Researcher: The target is a bacterial type-4 uracil-DNA glycosylase, and the binder is a 67-residue minibinder.

Target sequence: MDSKTVKLNEIAKEIERCDVCKKDKSGKAVPGEGNPDAEIVFVGEAPGRQEAKIGRPFVGRSGKFLRSLIREIGLVEEEVFITSPVKYLPDRGTPTSKDIAHGKIHLEKQLEIIDPKIIVLLGSVAAQGVLEEKIPIKKNHGNNIKKDRKLYFITFHPSAAIRFPPLKKLIMEDFEKLKSIL

Starting design: MPDYTDEILDAIEENLGSAERIVEKWMERRGLDLDDEEERMAAWEYFVSELPDYPDYDELEDAMEAE

How does the design sit on the target?

Modeller: None of these binders has been made or assayed, so every structure and binding effect is a prediction. In binder helix 1, Asp6, Leu9 and Asp10 gather around target Lys138, while Glu13 hydrogen-bonds to target Ser124. The start of helix 2 hydrogen-bonds to target Thr94 and sets Leu16 against the target's His157 and Ala160. Binder Glu20 pairs with target Arg163, and Trp44 in helix 3 lies across that arginine and its neighbour Phe164.

Researcher: What happens with E24D, E38P and R40M?

Modeller: Together they are predicted to improve binding, so this variant becomes the template, the design on which further mutations are made. Binder Arg40 sat near the target's positive Arg49 and Arg163, whereas the neutral Met40 rests against Arg163. Asp24 in helix 2 gains a salt bridge to Arg163, and position 38 makes no lasting contact. Relief of charge repulsion is a plausible reason, but the pose also shifts, bringing helix 1 further onto target Phe164, and no single mutation can take the credit.

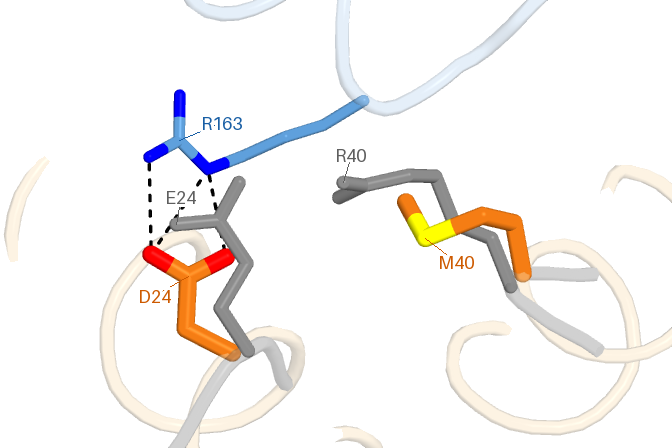
R40M and E24D beside target Arg163, with the old binder laid onto the new pose, old side chains gray, new ones orange and target residues blue. The close-ups each come from a single predicted structure, whose polar contacts are dashed; the description keeps to bonds found in a majority of the models.

Researcher: And V48A, further along helix 3?

Modeller: It ranks higher and is kept. In the shifted pose, binder Val48 had lost its steady contact with target Phe164, and Ala48 restores it. The binder's Tyr4 also reaches that ring as Thr5 and Ile8 leave it. A smaller side chain may let the helix settle closer.

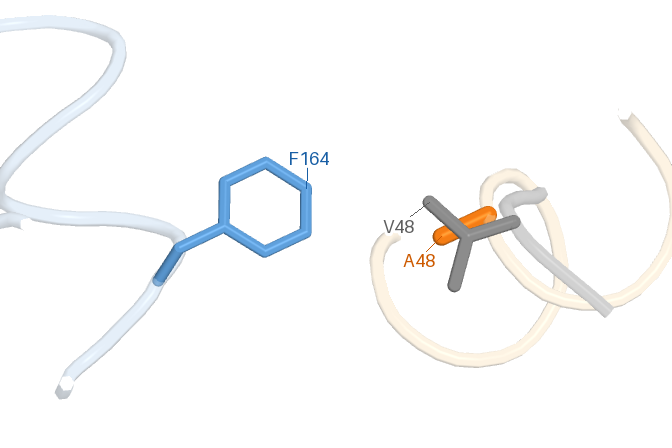
V48A and target Phe164, with the old binder laid onto the new pose.

Researcher: How about M41L with E50R?

Modeller: The pair is predicted to be helpful, and both join the template. Binder Met41 touched only target Pro165, while Leu41 lies against Arg163 as well. Position 50, also in helix 3, stays off the target. Branched leucine may fill this patch better, though its effect is not separated from that of the charge reversal.

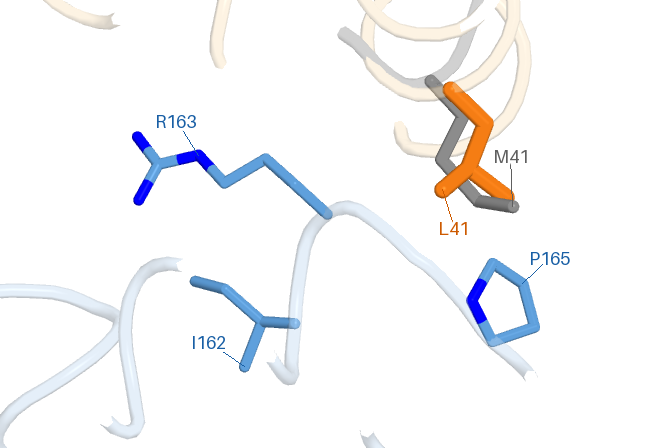
M41L with target Ile162, Arg163 and Pro165.

Researcher: What does L16K do at the start of helix 2?

Modeller: It is predicted to impair binding severely, so the leucine stays. Binder Leu16 nestles among the target's His157, Ser159 and Ala160, with its backbone bonded to Thr94. With lysine, the binder has no reliable placement. The likely cause is the cost of burying a charge where a hydrophobic side chain fitted.

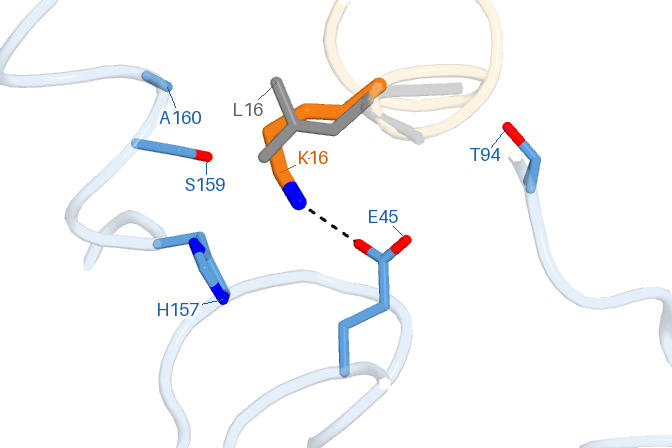
L16K among target Glu45, Thr94, His157, Ser159 and Ala160.

Researcher: And D58S, in helix 4?

Modeller: That is predicted to be harmless, but brings no gain and is not kept. Binder Asp58 forms a salt bridge with target Arg92, which serine gives up. The bridge seems to contribute little, as is common for charge pairs exposed to water.

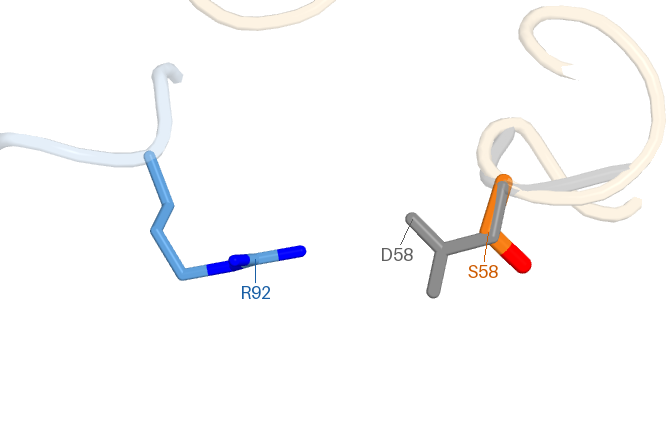
D58S and target Arg92.

Researcher: How does S18D fare?

Modeller: It ranks about level, and the template is unchanged. Binder Ser18, near the start of helix 2, hydrogen-bonds to target Thr94 and the backbone of Arg92. Aspartate loses the Arg92 bond but keeps those to Thr94 and sits against it. Either small polar residue appears to suit this target loop.

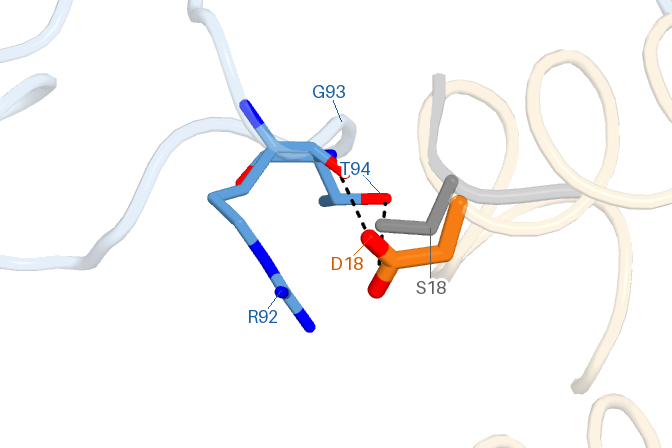
S18D beside target Arg92, Gly93 and Thr94.

Researcher: What about E14K together with D35E?

Modeller: The variant ranks lower and is dropped. Binder Glu14 only grazes the target's Thr94, Ser124 and Lys134, and Lys14 grazes just Thr94. Loop position 35 brushes target Arg61 either way. Elsewhere, binder Leu16, Asp24 and Ala48 lose contact with target Ser159, Arg49 and Phe164, respectively. Added positive charge may be unwelcome on this basic surface, but the mutated residues' own contacts explain little.

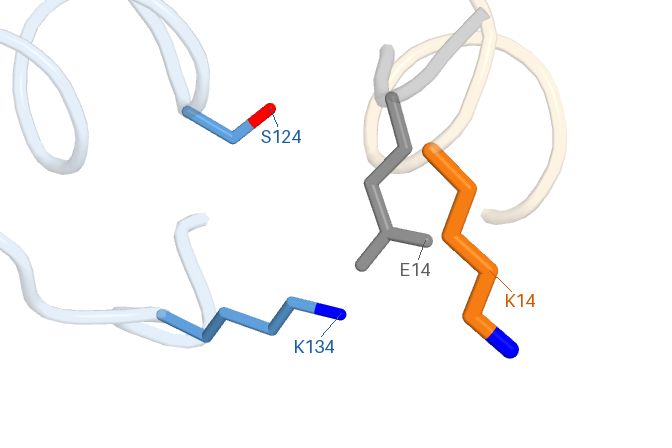
E14K with target Ser124 and Lys134.

Researcher: And M1V, at the binder's N-terminus?

Modeller: Predicted binding is essentially unchanged, and methionine stays. Met1 touches target Pro165, while valine touches Pro166 instead, and binder Leu9 slips off target Phe164. The chain end seems able to accommodate either side chain.

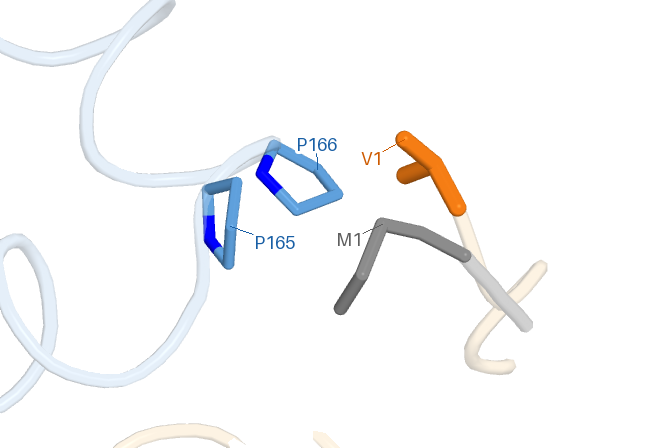
M1V near target Pro165 and Pro166.

Researcher: What comes of D6Y, E13L and L34F?

Modeller: They are predicted to be very harmful, and none is kept. Binder Tyr6 still touches target Lys138 but cannot form aspartate's salt bridge. Leu13 gives up glutamate's hydrogen bond to the target's Ser124 backbone and lies against Lys138 and Phe156. Phe34, in a loop, gains contact with target Arg61 and Arg163, while binder Ala48 leaves target Phe164. The new packing may not repay the lost polar contacts, although the blame cannot be divided.

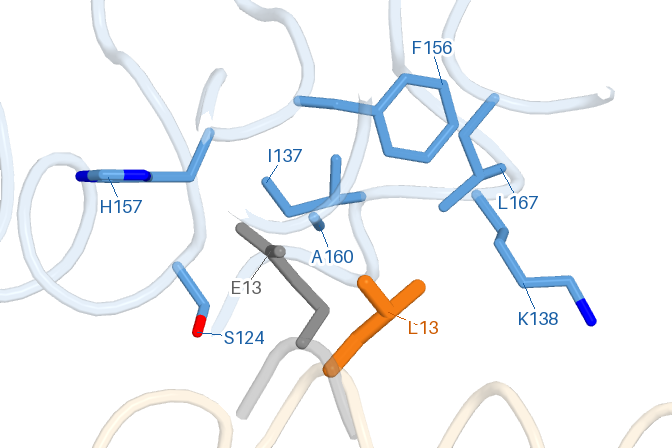
E13L among target residues including Ser124, Ile137, Lys138 and Phe156.

Researcher: And D10Y, E13Y and E14Q, all in helix 1?

Modeller: This variant ranks far lower, so the template stands. Binder Asp10 hydrogen-bonds to the backbone of target Lys138, whereas Tyr10 finds no stable partner. Tyr13 exchanges the Ser124 bond for bonds to the target backbone at Gly123 and His157, and packs broadly around them. Position 14 remains marginal. Binder Leu9 and Ala48 also lose target Leu167 and Phe164, respectively, so the bulky rings may disturb the wider fit even though Tyr13 looks well connected.

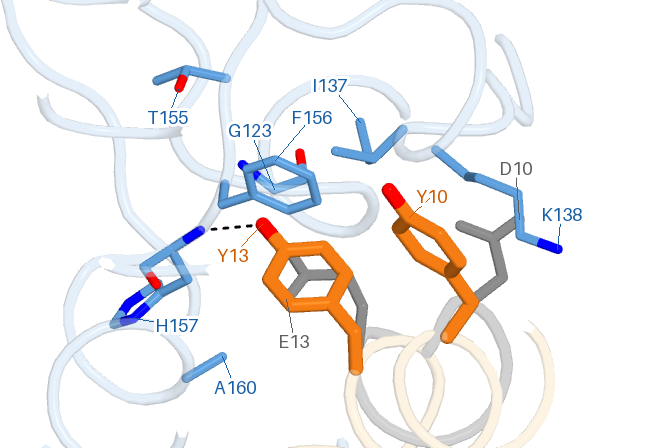
E13Y and D10Y with target residues including Gly123, Ile137, Lys138, Phe156 and His157.

Researcher: How do Y4F, M40L and L51M turn out?

Modeller: They are predicted to impair binding greatly and are discarded. In the template, Tyr4 leans on target Phe164, Met40 leans on target Arg163, and Leu51 has no regular contact. The variant cannot be placed with confidence, so there are no new contacts to explain the result. Each swap is chemically mild, yet together they may alter the binder's surface or internal packing.

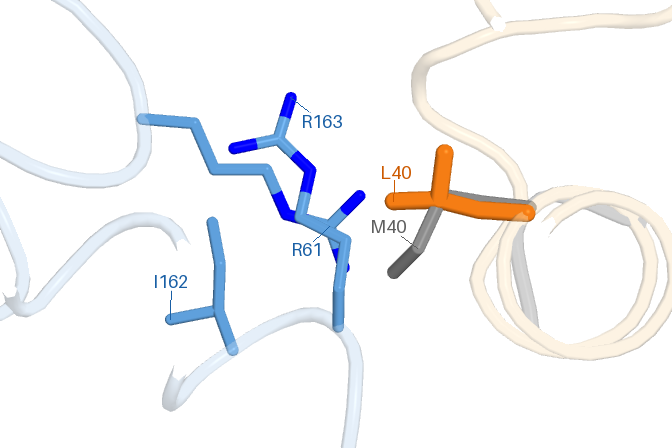
M40L near target Arg61, Ile162 and Arg163, with the variant laid onto the earlier design's pose.

Researcher: What about E45D in the binder's helix 3?

Modeller: It is predicted to be harmless, with no benefit, and is not adopted. Neither side chain holds on to the target, and the charge is preserved, which probably explains the indifference.

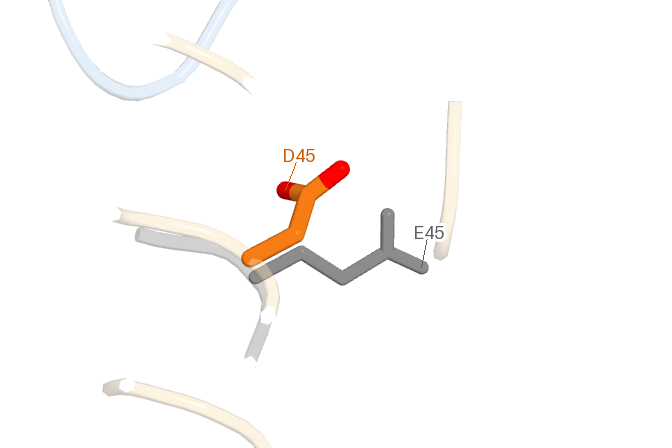
E45D, with no target residue close enough to be drawn.

Researcher: And Y4T, D10L and W44E?

Modeller: That combination ranks far below the template and is set aside. Binder Tyr4 and Trp44 both cover target Phe164, Trp44 also lies along target Arg163, and Asp10 bonds to the target backbone at Lys138. No dependable pose emerges for the variant. Stripping aromatic cover from Phe164 is a plausible cause, but the loss of Asp10 could matter too.

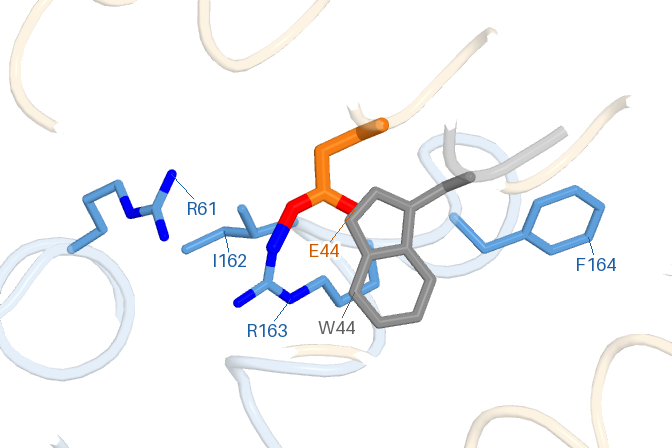
W44E with target Arg61, Ile162, Arg163 and Phe164.

Researcher: What is the effect of D6Q, E20G and L41H?

Modeller: They are predicted to be strongly harmful and are not carried forward. Binder Asp6 and Glu20 form salt bridges with target Lys138 and Arg163, respectively, and Glu20 also bonds to target Ser159. Leu41 fits against the target's Arg163 and Pro165. The variant's position on the target is uncertain. It removes both acids and puts glycine within helix 2, which could weaken both the attraction and the helix.

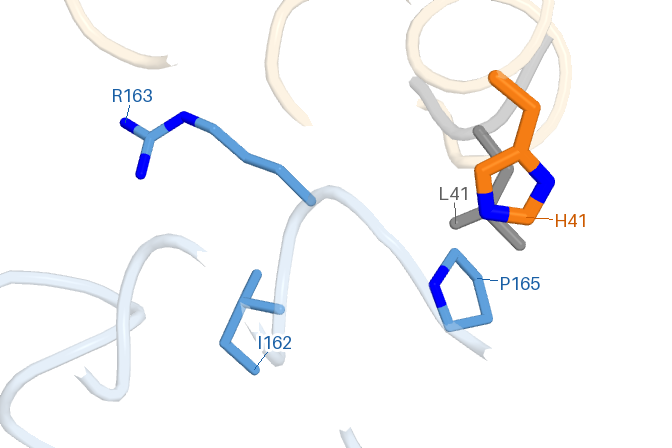
L41H beside target Ile162, Arg163 and Pro165.

Researcher: How about D6E with I12L?

Modeller: The pair ranks lower, so neither is kept. Binder Glu6 retains the salt bridge to target Lys138 but loses aspartate's close packing. Leu12 touches target Ala160 in addition to the Phe164 that isoleucine reached. Other contacts rearrange: binder Thr5 and Ile8 replace Tyr4 on Phe164, and Glu13 loses its bond to the target's Ser124 backbone. Helix 1 may be seated less well.

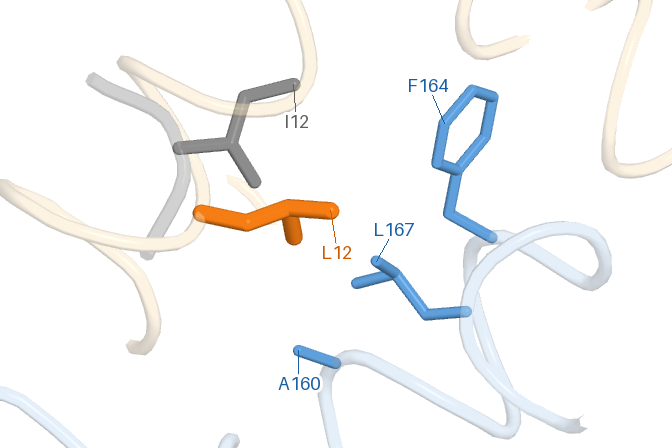
I12L with target Ala160, Phe164 and Leu167.

Researcher: And S18D combined with Y57F and E59A?

Modeller: This variant is predicted to improve binding and becomes the template. Binder Asp18 again gives up serine's bond to target Arg92 while bonding to and resting against Thr94. Positions 57 and 59 in helix 4 have no persistent target contact before or after. Since S18D alone was neutral, the gain presumably involves the helix 4 mutations, alone or with Asp18, but the contacts do not show how.

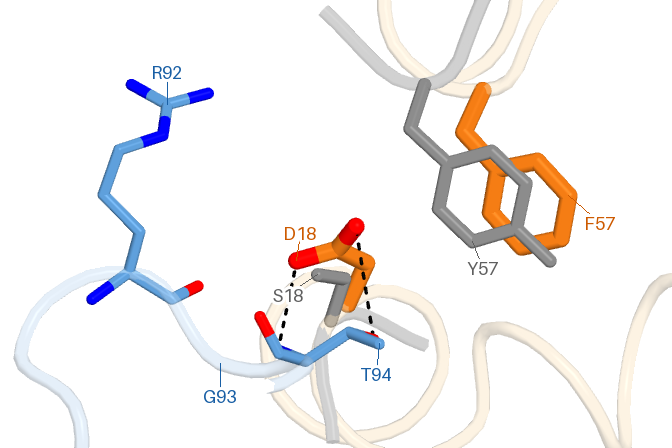
S18D and Y57F, with target Arg92, Gly93 and Thr94.

Researcher: Which design is best overall?

Modeller: That one, carrying S18D, E24D, E38P, R40M, M41L, V48A, E50R, Y57F and E59A. It ranks far higher than the start, and its interface is predicted with confidence.

Final design: MPDYTDEILDAIEENLGDAERIVDKWMERRGLDLDDEPEMLAAWEYFASRLPDYPDFDALEDAMEAE

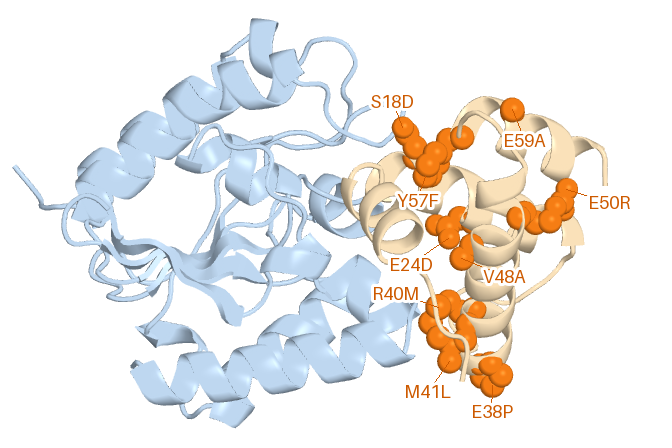
The whole final complex, with the target pale blue, the binder pale orange and side chains that differ from the start as orange spheres.

Researcher: So what does this target want from a binder?

Modeller: The predictions favor hydrophobic cover over the target's Arg163, Phe164 and Pro165. The binder supplies it through aromatic Tyr4 and Trp44, aliphatic Ile12 and Leu41, uncharged Met40 and a small Ala48. They also favor leucine at binder position 16, beside target His157 and Ala160. Of these, positions 16 and 48 are supported by single mutations, and the rest by contacts and combined changes.

Around that core, they favor acids at binder positions 6, 10, 13 and 20, facing the target's Lys138, Ser124 and Arg163, and serine or aspartate at 18, where helix 2 meets target Thr94. Binder positions 1, 45 and 58 tolerate the changes tried. The predictions argue against lysine at 16, against replacing the aromatics around target Phe164, and against trading the interface acids of helix 1 for bulky hydrophobic residues, even when those make new contacts.